Scientist: How does a binder grip a site built mostly from loops, where acidic side chains and exposed backbone lie beside small greasy patches? The target is a glutaredoxin family protein from a Candidatus Saccharibacteria bacterium, and the binder is a nanobody.

Target: MTTLYSSPDCAYCHMVREYLKKKKVHFKEYDISDNPKAFNWVKENAPVIATPVVDIDGKIIVGFDRQKIDAALAR

Starting nanobody: QVQLVETGGGLVQTGGSLRLSCKASGRLPNVVVLGWFRQAPGKERDFVAKIVVSNGALTYADSVKGRFTISRDNASNMVYLLMNNLKPEDTAVYYCAAFKLLGATPFHSEFTYYWGQGTQVTVSS

Modelled complex:
């Protein structure tokens, strides 16, 4: 399961979204500005309260980090 | 840093209307979203409506679409929630919220919420 945590006015969120689409990855997306559960999940599970955060089968990636995203997808 | 004070809650009959107000003050630059959330007894806080500050984009929870209207007055730093056709399930403490950018680093941005103290809305059968 791949999940994208995003927010409004987030250019790197757009980049992650488009990158995952290019890789043909199915994912869920939650905007942490209108989803208290998603905000709290990021607060509890990521090193910082930030967007984008990508969760790929439990591997948590903060920011648009293509190398880490590719590594997590190859697992 | 950001203070939010809600007013306008009260008791209203099913089918009635109510308008909530929120005064925002303090360090308002980099507030990205202004919005309303609510918390019913025994439930988690839930989203109601938001405005994206940069472009005015509006989002509503499905349960309130067509009944509630969020609006903002930049000059007075007021945010409003007009609630029409109220139902008993709308009973909750309503919170004004500000979602603020704290800083950006390469490849991500960091945020926090500021919350008001809440105002009670009770919808009687």
């Amino acid at each position: 399961m791949t999940t994208l945590y995003s927010s409004p006015d987030c250019a790197y969120c757009h980049m992650v979204r488009e990158y995952l689409k290019k890789k043909k990855v199915h994912f869920k997306e939650y905007d942490i500005s209108d989803n208290p559960k998603a905000f709290n999940w990021v607060k509890e599970n990521a090193p910082v309260i930030a967007t984008p955060v990508v969760d790929i089968d439990g591997k948590i990636i903060v920011g648009f980090d293509r190398q880490k995203i590719d590594a997590a997808l190859a697992r | 840093q950001v203070q939010l004070v809600e007013t306008g809650g009260g008791l209203v009959q099913t089918g009635g209307s109510l308008r909530l107000s929120c005064k925002a003050s303090g360090r308002l630059p980099n507030v990205v979203v202004l919005g309303w959330f609510r918390q019913a007894p025994g439930k988690e806080r839930d989203f109601v409506a938001k405005i994206v500050v940069s472009n005015g984009a509006l989002t509503y929870a499905d349960s309130v679409k067509g009944r509630f209207t969020i609006s903002r007055d930049n000059a007075s730093n007021m945010v409003y929630l007009l609630m029409n056709n109220l139902k008993p399930e709308d009973t909750a403490v309503y919170y004004c919220a500000a979602f603020k950018l704290l800083g950006a680093t390469p490849f991500h941005s960091e945020f926090t919420y500021y919350w008001g103290q809440g105002t009670q809305v009770t919808v009687s059968s």

Colleague: It has to satisfy the polar groups while covering the nonpolar ones. Every structure and effect on binding here is a computed prediction, not a measurement. Numbering runs sequentially along each chain, without an antibody scheme, and all edits are in the binder.

Scientist: Does the phenylalanine 99 to lysine mutant retain, exceed or fall short of the starting design's binding?

Colleague: It is predicted to fall far short. Phe99, in the binder's CDR3 loop, rests against target Ser7, Ile32, Ser33 and Phe39. With lysine, no reliable bound arrangement emerges, so its contacts are unknown. A charge is probably costly in this partly greasy spot.

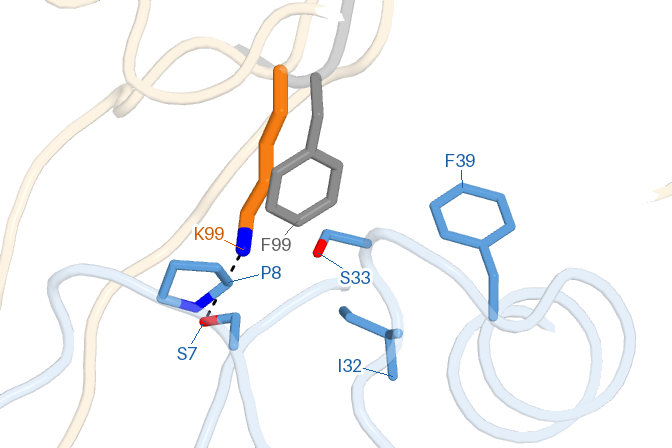
Phenylalanine 99 to lysine near target Ile32 and Phe39, with the old side chain gray, the new one orange and target residues blue. Throughout, dashed lines are the polar contacts of just the one model drawn; the text counts only contacts that most of the models share.

Scientist: Would proline 106 to serine, with phenylalanine 107 to asparagine, be a gain or a loss?

Colleague: A predicted gain, and both carry forward. In CDR3, Pro106 has no steady contact, whereas Ser106 hydrogen-bonds through its backbone to target Tyr12. Asn107 gives up the old ring's contact with Tyr12 but still lies against target Gly63 and Phe64, keeping the backbone bond to the latter. Removing proline may free the loop, though the edits' shares can't be separated.

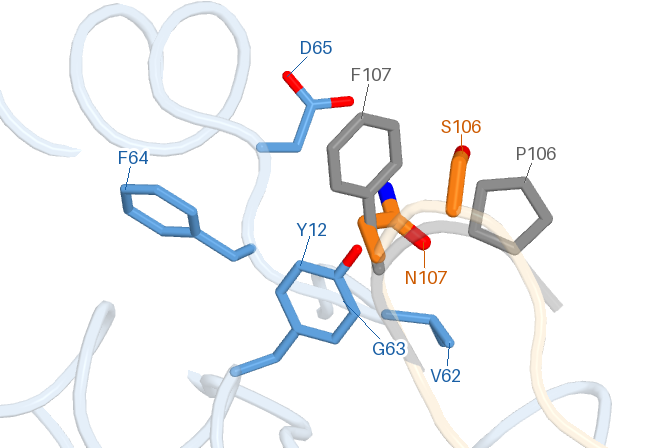
Proline 106 to serine and phenylalanine 107 to asparagine, near target Tyr12, Gly63 and Phe64.

Scientist: Briefly, serine 109 to alanine and binding?

Colleague: No real effect is predicted, so serine stays. Either residue at this CDR3 position makes a backbone-to-backbone hydrogen bond with target Thr51, suggesting that the hydroxyl adds little.

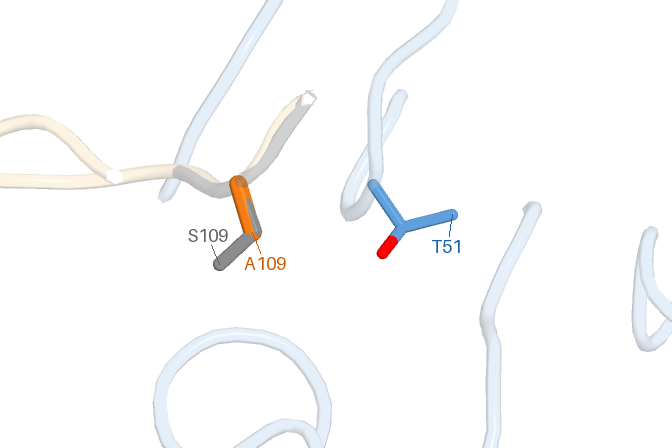
Serine 109 to alanine, beside target Thr51.

Scientist: What's the likely effect of serine 106 to tyrosine?

Colleague: Likely no real change in modelled binding. The bond to target Tyr12 comes from the binder's backbone and survives, while the ring finds no new partner. Serine remains.

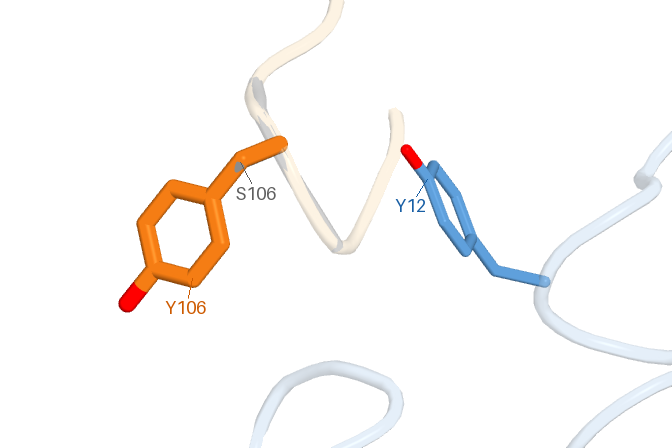
Serine 106 to tyrosine, beside target Tyr12.

Scientist: Relative to the best design so far, would phenylalanine 99 to leucine be expected to raise or lower binding?

Colleague: Neither; it would likely leave binding unchanged. Leucine keeps contact with target Ser33 but not Ser7 or Ile32. Binder Lys50 also settles against Ser33 as binder Tyr113 eases away. A smaller nonpolar group seems sufficient, although Phe99 is kept.

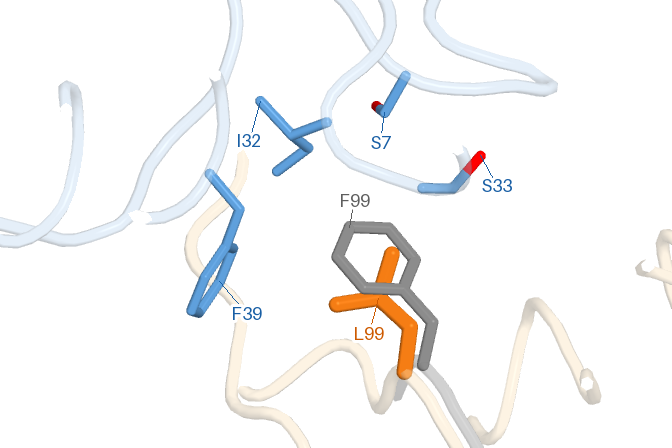
Phenylalanine 99 to leucine, near target Ser7, Ile32 and Ser33.

Scientist: Does glutamate 110 to threonine retain, exceed or fall short of the current binding?

Colleague: It retains it in the prediction. Both side chains lean on target Val48 from CDR3, so that nonpolar contact apparently needs no negative charge. Glu110 stays.

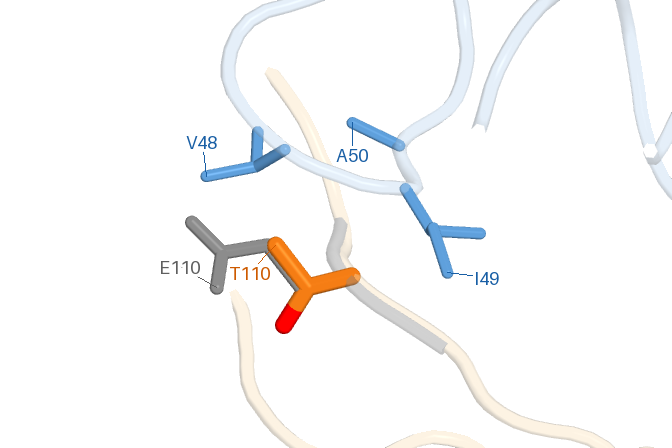
Glutamate 110 to threonine, near target Val48.

Scientist: Would serine 54 to asparagine be a gain or a loss?

Colleague: Neither one, as modelled. From CDR2, both residues hydrogen-bond to target Asp9. Hydroxyl and amide can each donate to a carboxylate, which may explain the tie. Serine is retained.

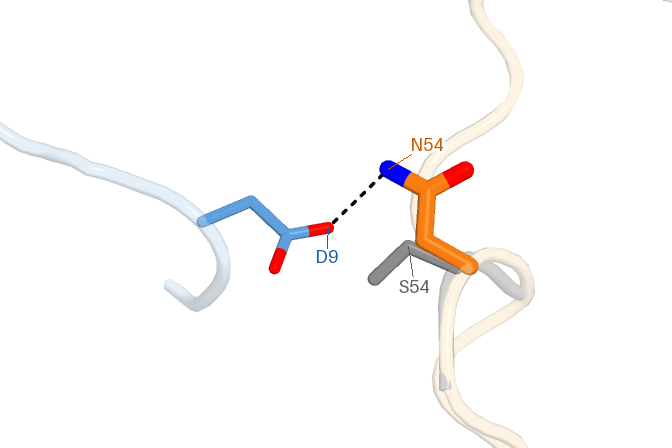
Serine 54 to asparagine, beside target Asp9.

Scientist: And asparagine 107 to glutamine?

Colleague: It impairs predicted binding and is dropped. Glutamine keeps the backbone pairing with target Phe64 and adds another bond to that backbone, yet stops packing against Phe64 while still touching Gly63. The longer amide may fit less snugly; an extra hydrogen bond doesn't guarantee a gain.

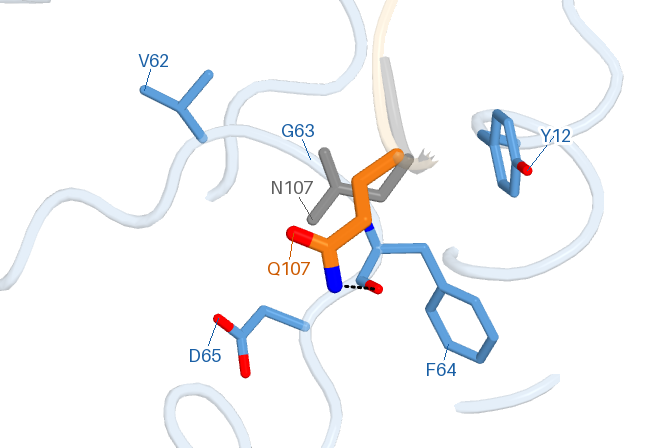
Asparagine 107 to glutamine, near target Gly63 and Phe64.

Scientist: What's the likely effect of serine 109 to leucine?

Colleague: Likely a gain in computed binding, making this the best design so far. Leucine preserves the backbone bond to target Thr51 and reaches target Cys10 and Tyr12, plausibly covering a nonpolar patch that serine and alanine are too short for. Binder Val32 also meets target Asp9, and the backbone of binder Thr105 bonds to Tyr12.

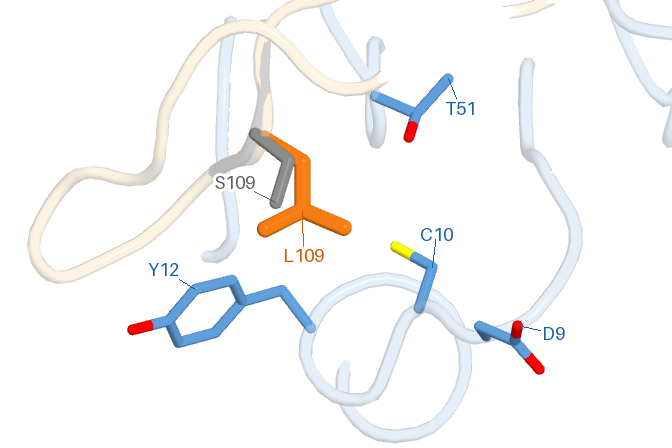
Serine 109 to leucine, near target Cys10, Tyr12 and Thr51.

Scientist: Would valine 52 to isoleucine be expected to raise or lower binding?

Colleague: Neither, most likely, so valine stays. Both sit against target Pro8 from CDR2, and the extra carbon finds nothing new. Binder Val32 loses touch with target Asp9 at no apparent cost.

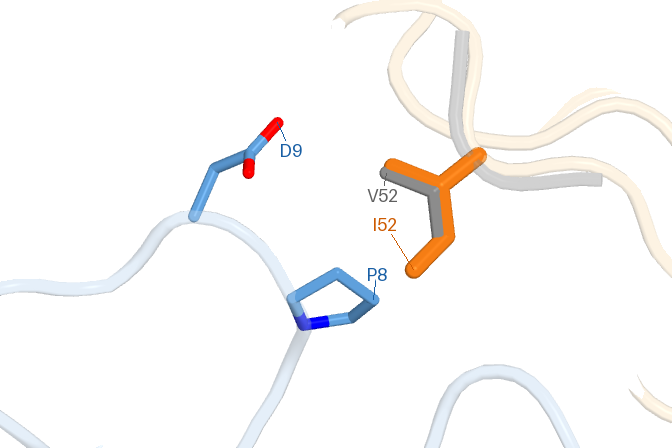
Valine 52 to isoleucine, near target Pro8 and Asp9.

Scientist: Does valine 32 to tyrosine, with phenylalanine 99 to tyrosine, retain, exceed or fall short of the best design so far?

Colleague: It is predicted to fall short, and neither is kept. In CDR1, Tyr32 trades contact with target Asp9 for hydrogen bonds to target Ser7 and the Pro8 backbone. Tyr99 bonds to the backbone of target Ile32 and touches Phe39, but no longer packs against Ser7 or Ile32. Binder Tyr113 loses its hold on target Ser33, and binder Phe111 leaves Ser7. The new bonds may not repay this disruption, but neither edit can be blamed alone.

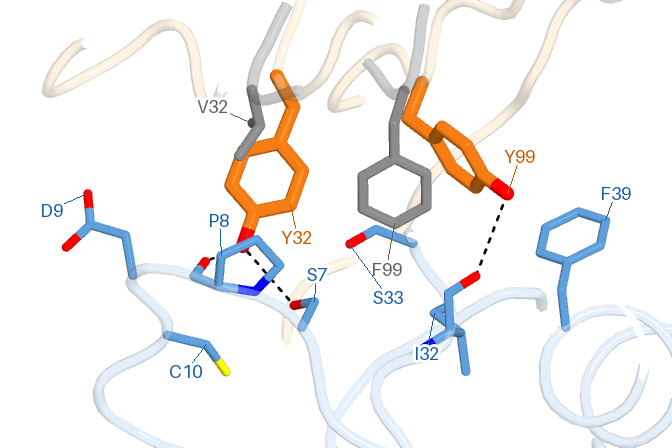
Valine 32 to tyrosine and phenylalanine 99 to tyrosine, near target Ser7, Pro8 and Ile32.

Scientist: Would valine 52 to isoleucine, with leucine 109 to glutamine, be a gain or a loss?

Colleague: A predicted loss, so both are set aside. Ile52 still touches target Pro8 and was neutral alone, which points to glutamine. It keeps the backbone bond to target Thr51 but abandons Cys10 and Tyr12, and binder Thr105 loses its bond to Tyr12. A polar amide seems a poor substitute on that patch.

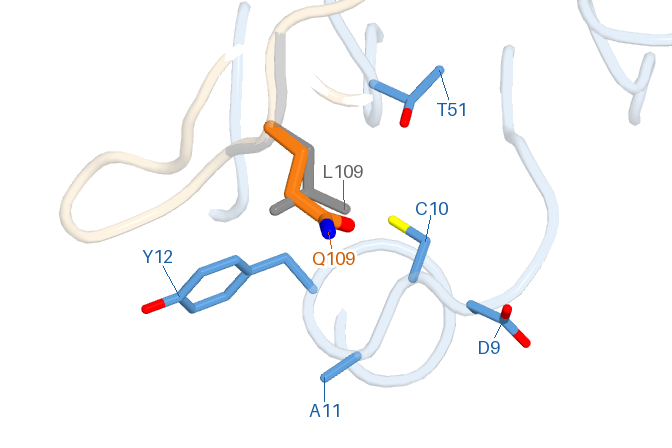
Leucine 109 to glutamine, near target Cys10, Tyr12 and Thr51.

Scientist: Briefly, serine 54 to histidine with leucine 109 to valine?

Colleague: The pair severely impairs predicted binding and isn't kept. His54 touches target Asp9 without the hydrogen bond. Val109 holds the backbone of target Thr51 but misses Cys10 and Tyr12, perhaps for lack of reach. Binder Val33 and Tyr113 also stop packing against target Ser33. Either edit, or both, could be responsible.

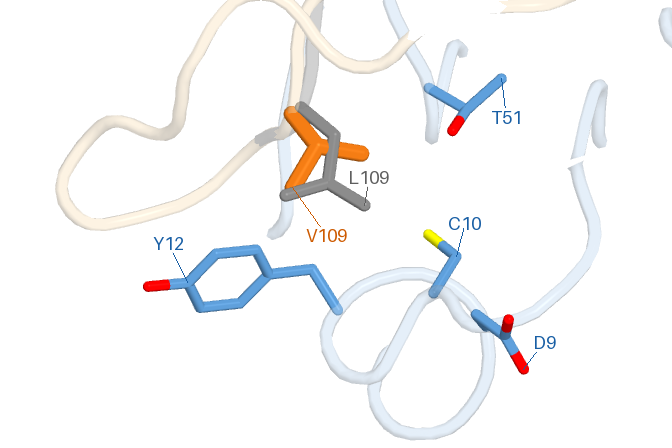
Leucine 109 to valine, near target Cys10, Tyr12 and Thr51.

Scientist: What's the likely effect of phenylalanine 99 to tryptophan plus serine 106 to arginine?

Colleague: Likely a loss in modelled binding, so neither carries forward. Trp99 exchanges target Ser7 for Phe39, while Arg106 only grazes target Tyr12, without the backbone bond. Binder Val33 also leaves target Ser33. The bulkier ring or the missing bond could account for it.

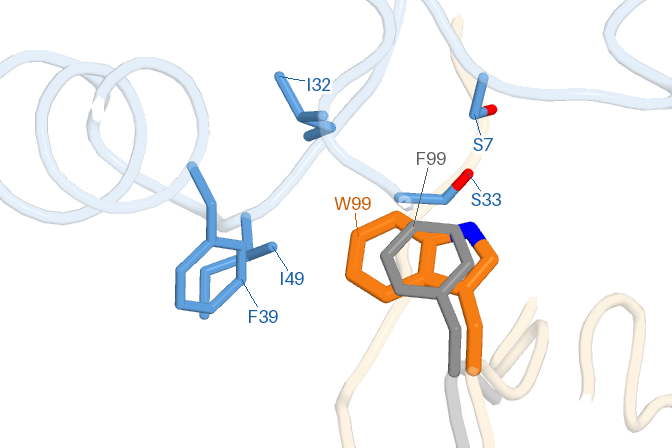
Phenylalanine 99 to tryptophan, near target Ser7, Ile32 and Phe39.

Scientist: Would histidine 108 to tyrosine, with tyrosine 113 to methionine, be expected to raise or lower binding?

Colleague: Raise it, most likely, and this mutant becomes the best design so far. Both lie in CDR3. His108 touches target Ala50 and Val62; tyrosine adds Val48 and Gly63, and its larger ring may suit that nonpolar surface. Met113 gives up packing and a hydrogen bond at target Ser33 but stays against Phe39. Binder Phe99 now touches Phe39 too, and binder Asn107 gains a bond to the backbone of target Phe64. The credit belongs to the pair.

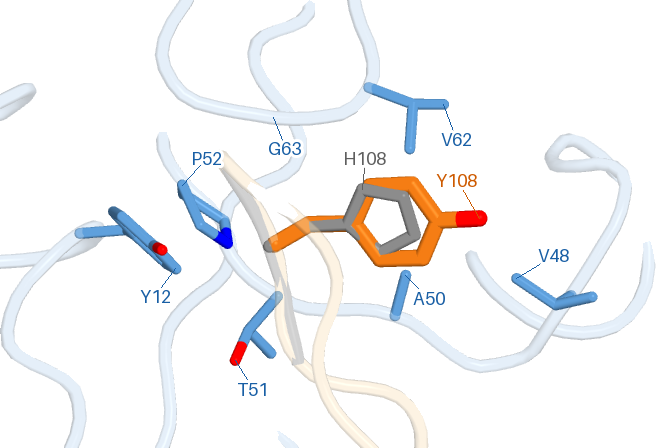
Histidine 108 to tyrosine, near target Val48, Ala50, Val62 and Gly63.

Scientist: Does leucine 109 to proline, with phenylalanine 111 to leucine, retain, exceed or fall short of that?

Colleague: It falls far short in the prediction and is discarded. Pro109 lies against target Thr51 and keeps the backbone bond, but Cys10 and Tyr12 lose their partner, and binder Thr105 releases Tyr12. Further along CDR3, Leu111 swaps target Ser7 for Ala50 while still pairing with the Ile49 backbone. Uncovering the patch and stiffening the loop are plausible causes, though Leu111 may contribute.

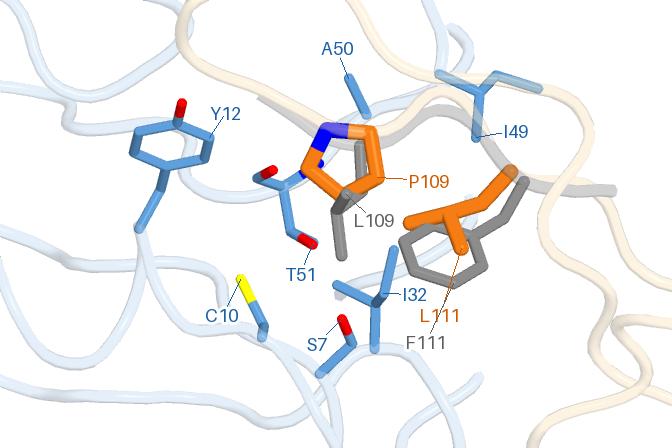
Leucine 109 to proline and phenylalanine 111 to leucine, near target Cys10, Tyr12, Ile49 and Thr51.

Scientist: Would glutamate 110 to arginine, with phenylalanine 111 to isoleucine, be a gain or a loss?

Colleague: Neither one, as computed, so the design stands. Arg110 merely brushes target Val48 and its neighbours. Ile111 moves from target Ser7 and Thr51 to Ile32, Ile49 and Ala50, preserving the backbone bond to Ile49. One set of nonpolar contacts may replace another, although the two edits could also offset each other.

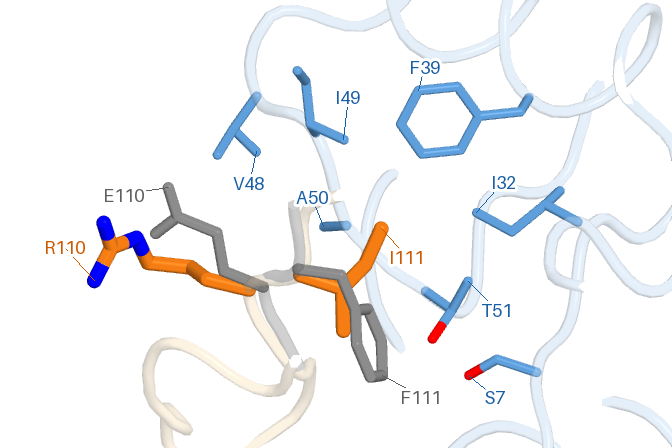
Glutamate 110 to arginine and phenylalanine 111 to isoleucine, near target Ile32, Val48, Ile49 and Ala50.

Scientist: Briefly, tyrosine 108 to phenylalanine and binding?

Colleague: No real effect is predicted, and tyrosine stays. Phenylalanine covers the same target residues, Val48, Ala50, Val62 and Gly63, suggesting that the ring does the work without the hydroxyl.

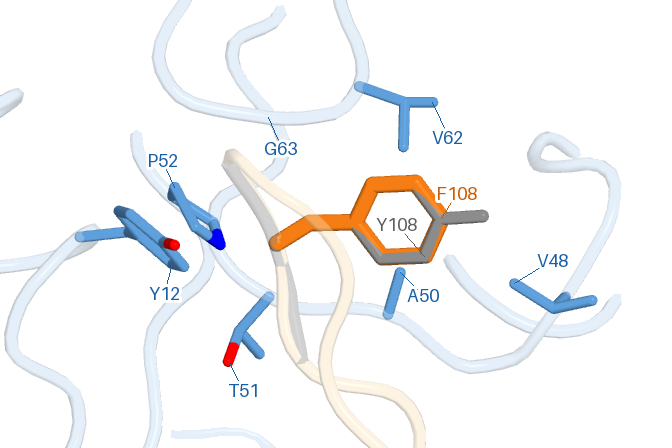
Tyrosine 108 to phenylalanine, near target Val48, Ala50, Val62 and Gly63.

Scientist: Which design is best overall?

Colleague: The one carrying Ser106, Asn107, Tyr108, Leu109 and Met113, all in CDR3. It is predicted to bind far better than the start, with a confidently modelled interface.

Final nanobody: QVQLVETGGGLVQTGGSLRLSCKASGRLPNVVVLGWFRQAPGKERDFVAKIVVSNGALTYADSVKGRFTISRDNASNMVYLLMNNLKPEDTAVYYCAAFKLLGATSNYLEFTMYWGQGTQVTVSS

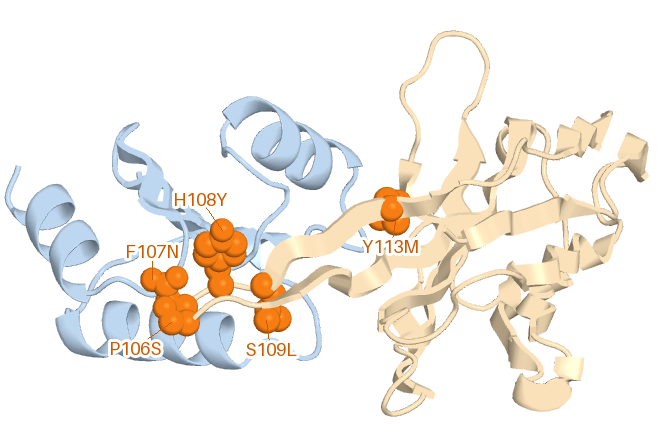
The whole final complex, with the target pale blue, the binder pale orange and side chains that differ from the start as orange spheres.

Scientist: So what does this target want from a binder?

Colleague: The predictions favor a CDR3 whose backbone at 107, 109 and 111 pairs with target Phe64, Thr51 and Ile49, and at 105 and 106 bonds to target Tyr12. The clearest side-chain preference is leucine at 109, covering target Cys10 and Tyr12. They also favor asparagine over glutamine at 107, tyrosine or phenylalanine at 108 alongside Met113, and phenylalanine or leucine at 99. Position 110 appears tolerant.

Outside CDR3, the modelled interface has a small hydrogen-bond donor at 54 for target Asp9 and valine or isoleucine at 52 for target Pro8. Binder Lys50 forms salt bridges with target Asp31 and Asp34, while framework Phe37 and Phe47 meet target Pro36 and Asp34, though these three are never varied. The predictions argue against lysine at 99, against replacing Leu109 with residues that miss its patch, and against adding hydrogen bonds at the expense of close packing.